# Editing a minibinder against a bacterial carrier domain-containing protein

The target is a bacterial carrier domain-containing protein, or possibly one domain of it: MTEVSNWLLSWFEQRGPVPGTTLEEKLQINYFESGLIDSMGVIELIAGVEDHFDIRFTERHFQERRFSFIGGLSEIIIQILQGEEGTNGVE

The starting minibinder is: SMNLTYKKEEEYPNGVIVYEAIDENGRKVKELVHGKEVLYFYFEEINGRLYFVVESDGKVYRFPASRAEAIIKLTIPAALAQ

In silico complex, binder last:
């Protein structure tokens, strides 16, 4: 379990139970479609992630399908922190 | 108290509505409304920098102004899932 995915899961769990019995099940939750996050919640998530990890999402990140899954969002954050694995290093 | 002039800009399923409004200072405000939840979106200049601001129920978050469209676009699917 990465530090990023653990932080994200804790963020959601503080606001309500995340469905699933295992870590893997929870990471595969679509937090938009399952209703885990409301409109203000998504604002708080973006602000919280950018502040905590000292990163900045691009519009392309918001448009990626994996952005909507706890595990997929973790992957995006990790790639931004690494600076080299986002989009073949070009974009 | 404030008087706002509202114009419905877009209506979505599940009772999600986006309005454009003008606040008491003449500034454009965009509102996302779903049930009792209301998010206000506007721009504010602070110390010479322009920020995109999201406000709801006393909570205020500021982003660089260039992020406005992208952030608004994310709030709609979140509201629709409620």
């Amino acid at each position: 379990m990465t530090e990023v995915s653990n932080w994200l899961l804790s963020w959601f769990e503080q606001r309500g139970p995340v469905p699933g019995t295992t870590l893997e099940e929870k990471l595969q939750i679509n937090y938009f479609e399952s209703g885990l996050i409301d409109s203000m919640g998504v604002i708080e998530l973006i602000a919280g992630v950018e502040d905590h990890f000292d990163i900045r999402f691009t519009e392309r990140h918001f448009q990626e399908r994996r952005f909507s899954f706890i595990g997929g969002l973790s992957e995006i954050i990790i790639q931004i922190l690494q600076g080299e694995e986002g989009t073949n290093g070009v974009e | 108290s404030m008087n706002l002039t509202y114009k419905k800009e877009e209506e979505y399923p599940n009772g999600v509505i986006v309005y454009e409004a003008i606040d008491e200072n003449g500034r454009k405000v965009k509102e996302l409304v779903h049930g009792k939840e209301v998010l206000y979106f506007y721009f504010e200049e602070i110390n010479g920098r322009l920020y995109f601001v999201v406000e709801s129920d006393g909570k205020v978050y500021r982003f660089p102004a260039s992020r406005a469209e992208a952030i608004i676009k994310l709030t709609i699917p979140a509201a629709l899932a409620q």

All structures and binding effects here are computed, so experiments might show something different.

## The binder's sheet and the middle of its helix

With the starting minibinder as the template, what does F63I in strand 6 do? Computed binding goes down sharply. The binder's F63 lies against the target's helical residues I43 and A47, and with isoleucine no reliable complex emerges. A shorter, branched side chain probably cannot cover the same surface as the flat ring.

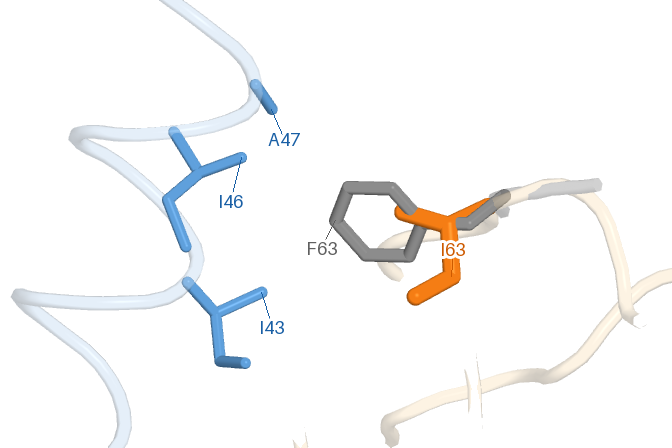
F63I, laid onto the template's pose, near target I43, I46 and A47, with the old side chain gray, the new one orange and target residues blue. Here and below, any dashes link polar atoms that lie close in one sampled model; the description keeps to bonds found in a majority of the models.

How do K73E and L74T fare together in the binder's helix? They are predicted to impair binding. K73 forms a salt bridge with the target's E59, whereas glutamate only grazes target Q63. L74 rests among the target's hydrophobic V42, I46, F62 and F67, of which threonine reaches just V42. Either loss could be responsible.

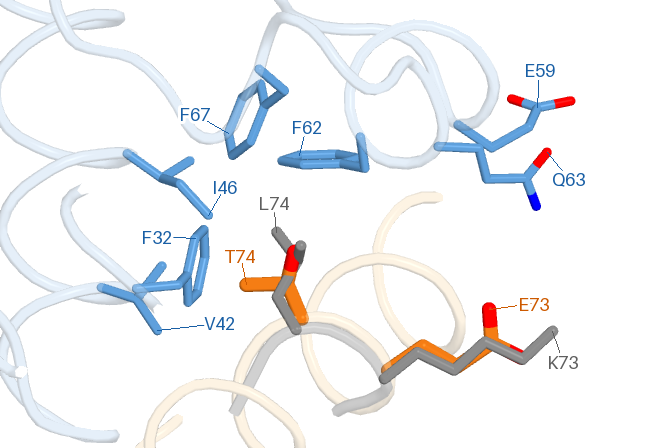
L74T and K73E with target F32, V42, I46, E59, F62, Q63 and F67.

What follows from L32D in strand 3? This design is a far poorer predicted binder, and its placement on the target is uncertain. The leucine only brushes the target's S39, so lost contact explains little. A charge here may disturb the binder's own packing.

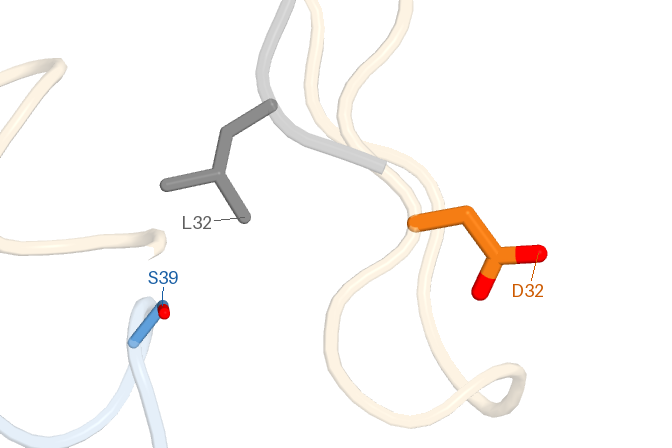
L32D, laid onto the template's pose, beside target S39.

What happens with L39Y in strand 4? Computed binding falls steeply, again without a dependable pose. The leucine sits against the target's S39 and M40, where a tyrosine ring may be too bulky.

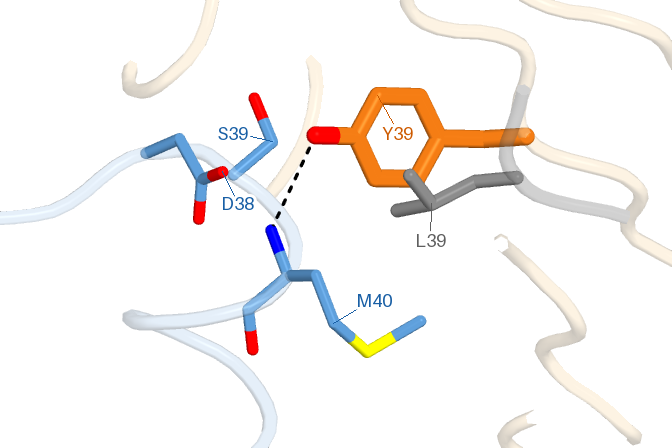
L39Y with target D38, S39 and M40.

What is the effect of K59N in strand 6? It is predicted to be harmless, though no gain, so the template stays. The lysine's salt bridge to the target's E44 gives way to a faint contact between asparagine and target M40. That charge pair appears dispensable.

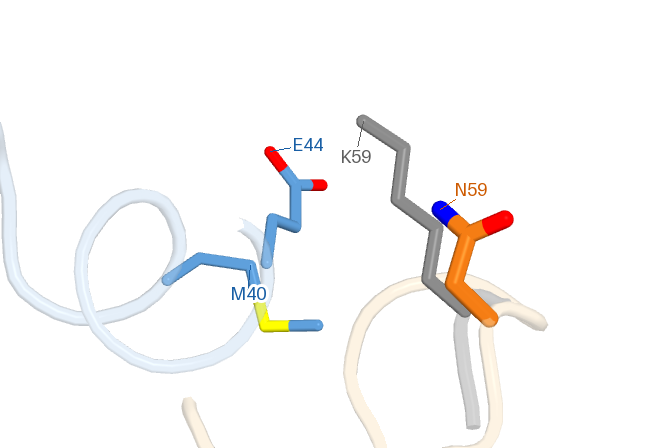
K59N with target M40 and E44.

## The helix's far end and the strands facing target M40

How does the helix take L74M with A81S? The pair is predicted to be harmful. Methionine reaches the same target residues as leucine, and serine trades alanine's contact with target E33 for a hydrogen bond to the backbone of target F32. These contacts do not explain the decline, and neither edit can be singled out.

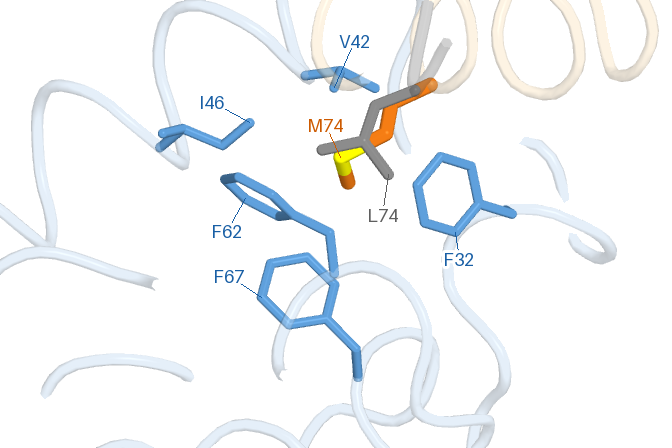
L74M with target F32, V42, I46, F62 and F67.

What about E37Y in strand 4 with K59V? Computed binding goes down. E37 lies against the target's D38 despite their like charges, while tyrosine finds no lasting partner. Valine gives up the salt bridge to target E44 and meets M40, and the binder's F63 gains target I46. Since K59N loses the same bridge without cost, suspicion falls on the tyrosine or on valine itself.

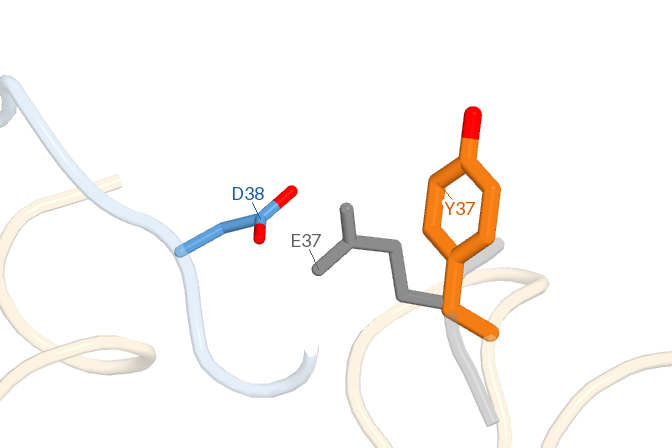
E37Y beside target D38.

What does L74Q do alone? Computed binding holds level, and the template keeps leucine. Glutamine retains the target's V42, I46 and F62 but loses F67, while the binder's I71 gains target I46. A polar tip seems acceptable on a side chain long enough to lie across this patch.

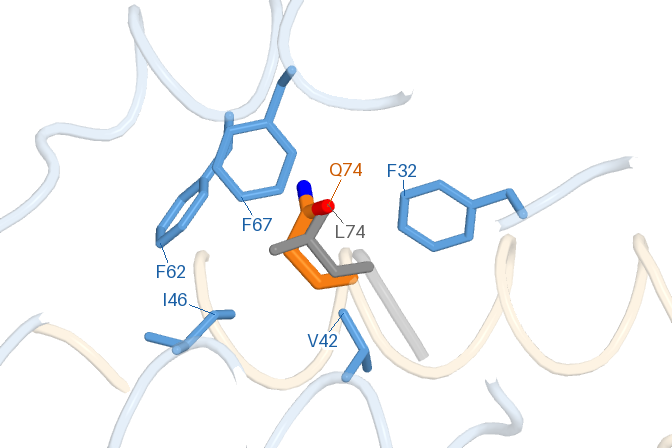
L74Q with target F32, V42, I46, F62 and F67.

How does L39K compare with the template? It is a poorer predicted binder. Lysine makes only glancing contact with the target's S39 and M40, and the binder's A79 loses its backbone hydrogen bond to S39. A new hydrogen bond from binder Y61 to target E44 does not compensate. Taken with L39Y, this suggests that the site suits a medium-sized nonpolar side chain.

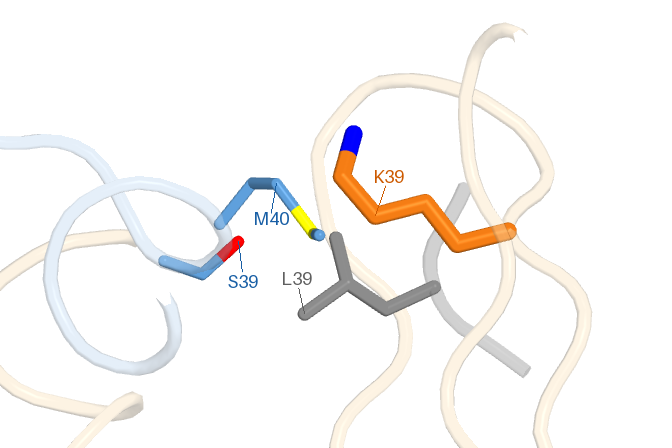
L39K with target S39 and M40.

What comes of combining F63L and A81N? They are predicted to impair binding severely. Leucine scarcely reaches the target's I43 and A47, and asparagine hardly meets target E33. The binder's I71 gains target I43, but L39 loses target M40, and A79 and Q82 lose hydrogen bonds to target S39 and I37. The result echoes F63I and fits a need for the ring, although A81N may contribute.

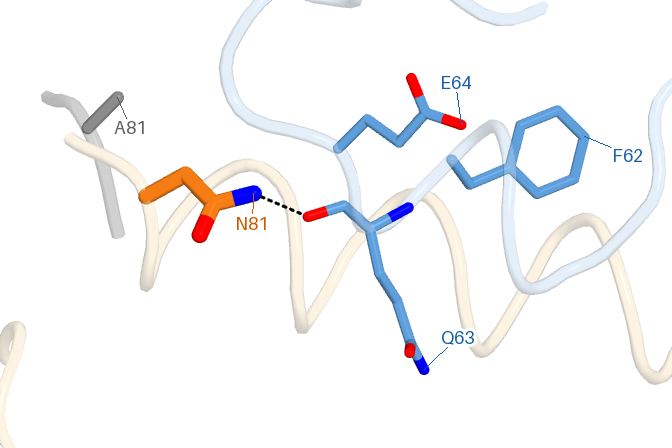
A81N, with the old binder laid onto the new pose, and target F62, Q63 and E64.

## Around the target's R56 and I43

What does R67Y do in the binder's helix? It is predicted to improve binding, and this design becomes the template. Arginine forms a salt bridge with the target's E50 but sits near the like-charged target R56. Tyrosine hydrogen-bonds to E50 and to the backbone of target F57, and its ring lies against E50 and F62.

The binder's F63 and P64 also gain target I46 and R56, respectively, though binder E69 comes near the like-charged target E59. The likely benefit is that tyrosine keeps a polar link and adds packing while removing the repulsion from R56.

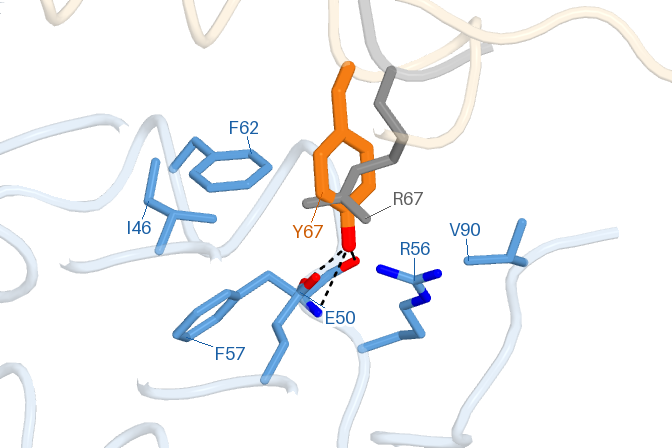
R67Y with target I46, E50, R56, F57, F62 and V90.

How does the new template respond to V54T in strand 5? Computed binding drops a long way. Threonine still meets the target's I43, as valine does, but the pose shifts. The binder's H34 and E37 gain contacts at target F32, D38 and S39, while L39 loses S39 and K59 loses its salt bridge. The two side chains are similar in shape, so the probable cost is a hydroxyl pressed against a hydrophobic surface.

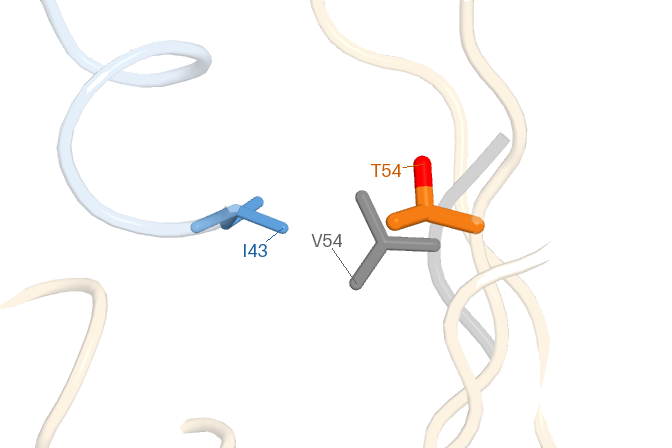
V54T beside target I43.

What results from L32Q with P64R in strand 6? The design is a much poorer predicted binder. Glutamine loses leucine's slight touch on target S39. Arginine keeps proline's contact with target R56 but sets one positive charge beside another, and the binder's L74 and A78 lose target F32 and I37. Both edits are plausible causes, given the repulsion and the earlier result with L32D.

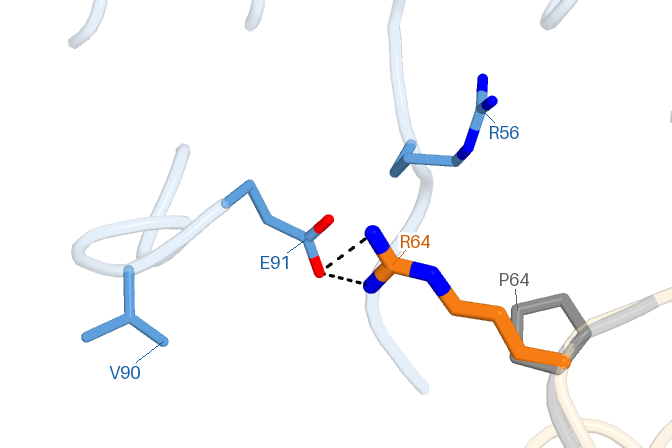
P64R with target R56, V90 and E91.

What happens when V54F accompanies A79K in the helix? The combination is predicted to be very harmful. Phenylalanine remains against the target's I43, but lysine loses alanine's backbone hydrogen bond to target S39. The binder's K59 and A78 also lose target E44 and I37. Either larger side chain might push the surfaces apart.

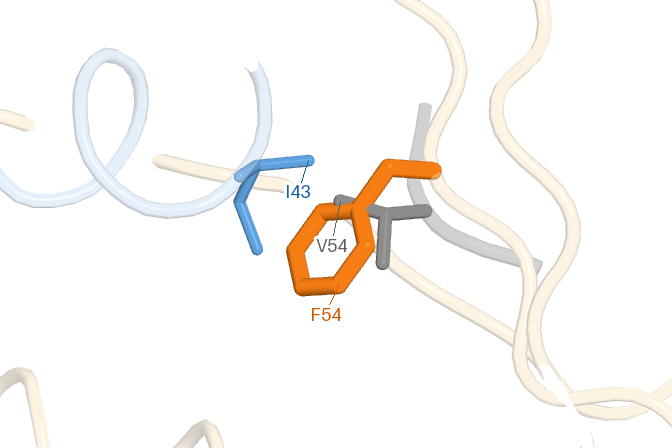
V54F beside target I43.

## The rim of the interface and the face of the sheet

What do M2R in the opening loop and P77M in the helix do together? Computed binding goes up greatly, and both edits pass into the template. Neither methionine nor arginine at position 2 holds a contact with the target. P77 has none either, but M77 settles against the target's F32.

The binder's E37 and T75 gain target S39 and V42, while L39 and S56 lose target M40 and Y61 loses E44. The new hydrophobic contact is a plausible cause, and replacing proline may also steady the helix, but no design separates the two edits.

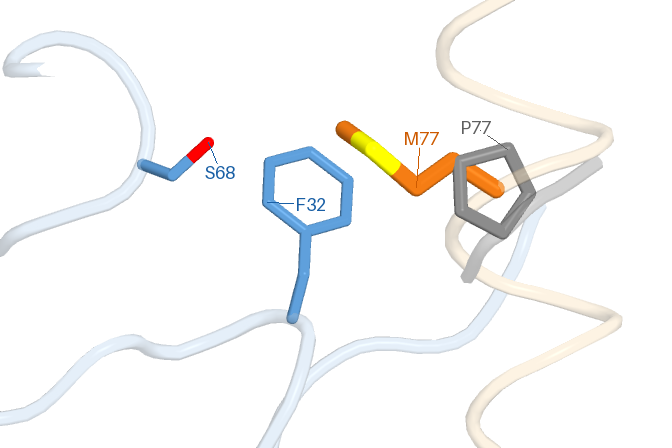
P77M with target F32 and S68.

What does L50E in strand 5 change? Computed binding is about the same, and the edit is not kept. Neither side chain engages the target consistently, which probably explains the indifference.

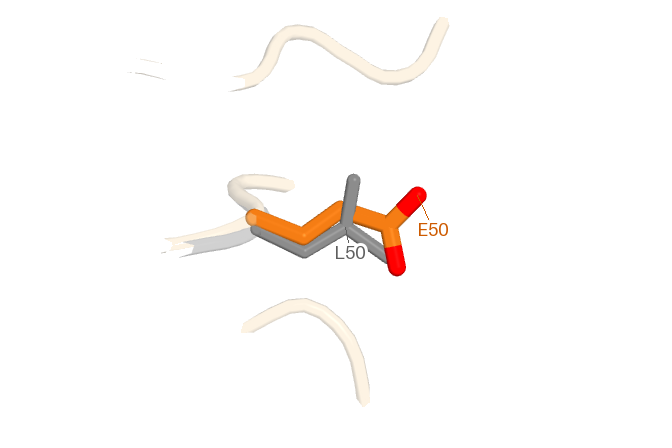
L50E, with no target residue close enough to be drawn.

How do Y61F in strand 6 and A81Q perform? They are predicted to be harmless, and the template stands. Phenylalanine covers the target's M40, I43 and A47 just as tyrosine does, suggesting that the hydroxyl is optional. Glutamine firms up alanine's light contacts with target F32 and E33, and binder K59 gains target M40, without a net benefit.

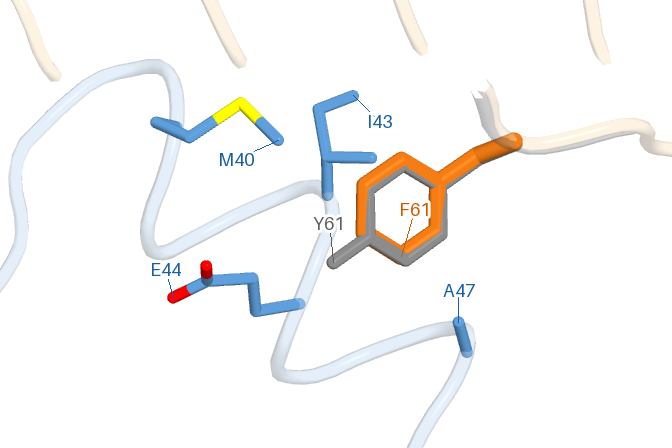
Y61F with target M40, I43, E44 and A47.

What is the effect of E37Q? Predicted binding hardly moves, so glutamate stays. Glutamine replaces the like-charge pairing with target D38 by a hydrogen bond, but gives up contact with target S39 and a hydrogen bond to the backbone of M40. The gain and losses may cancel.

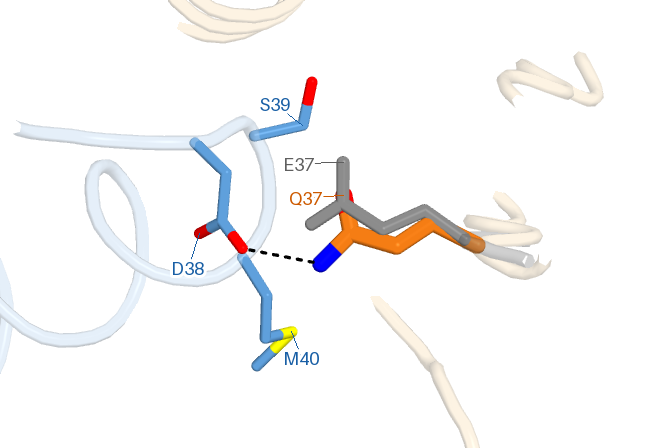
E37Q with target D38, S39 and M40.

What comes of S56L in strand 5 with I71A in the helix? The design is neither a better nor a poorer predicted binder, and neither edit is kept. Serine only skims the target's M40, whereas leucine lies against M40 and I43. Alanine loses isoleucine's faint contacts with target I43 and I46. The binder's E37 and L39 gain M40 as Y61 loses it, and K59 loses its salt bridge, so contact seems mostly redistributed.

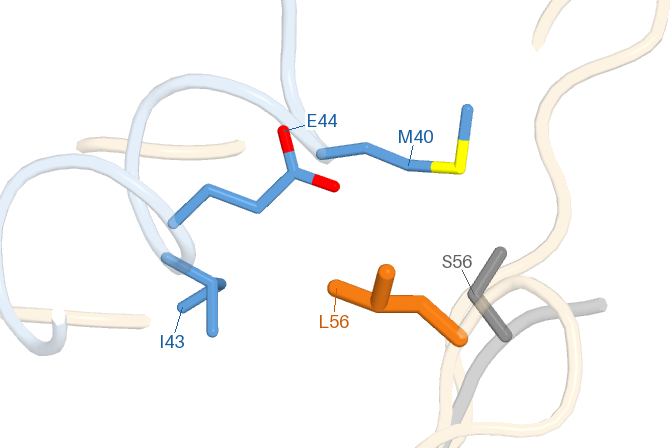
S56L with target M40, I43 and E44.

## The whole interface

The best design carries M2R, R67Y and P77M, and is a far better predicted binder than the start, with a confidently modelled interface: SRNLTYKKEEEYPNGVIVYEAIDENGRKVKELVHGKEVLYFYFEEINGRLYFVVESDGKVYRFPASYAEAIIKLTIMAALAQ

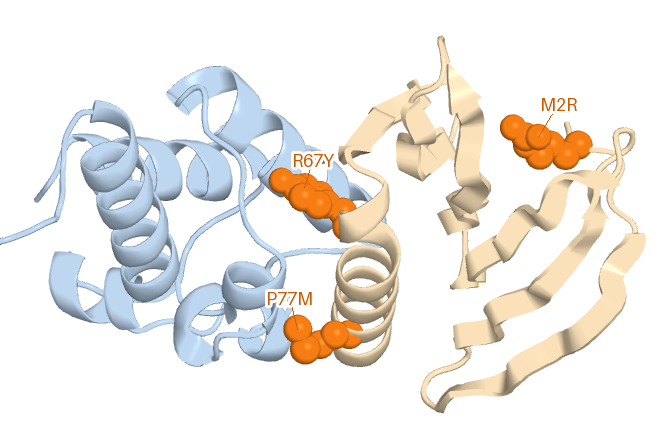
The final complex, with the target pale blue, the binder pale orange and side chains that differ from the start as orange spheres.

The predictions favor close hydrophobic cover of the target's helical surface from M40 to A47. On the binder's sheet, that means leucine at 39, valine at 54 and aromatic rings at 61 and 63, with either tyrosine or phenylalanine acceptable at 61.

In the binder's helix, they favor tyrosine at 67, which offers both a ring and hydrogen bonds around target E50, F57 and F62. Position 74 accepts leucine or glutamine beside target F62. Methionine at 77 reaches target F32, though its benefit is seen only together with M2R. The binder's T75 and Q82 supply hydrogen bonds to target S39 and the loop before it. The salt bridge from binder K59 appears optional, as does the charge at binder position 37.

The predictions argue against aliphatic replacements for the binder's F63, a polar residue at its positions 32 or 54, and tyrosine or lysine at its position 39. More tentatively, since the evidence comes from paired edits, they discourage extra bulk at binder positions 54 and 79, and a positive charge at 64 beside the target's R56.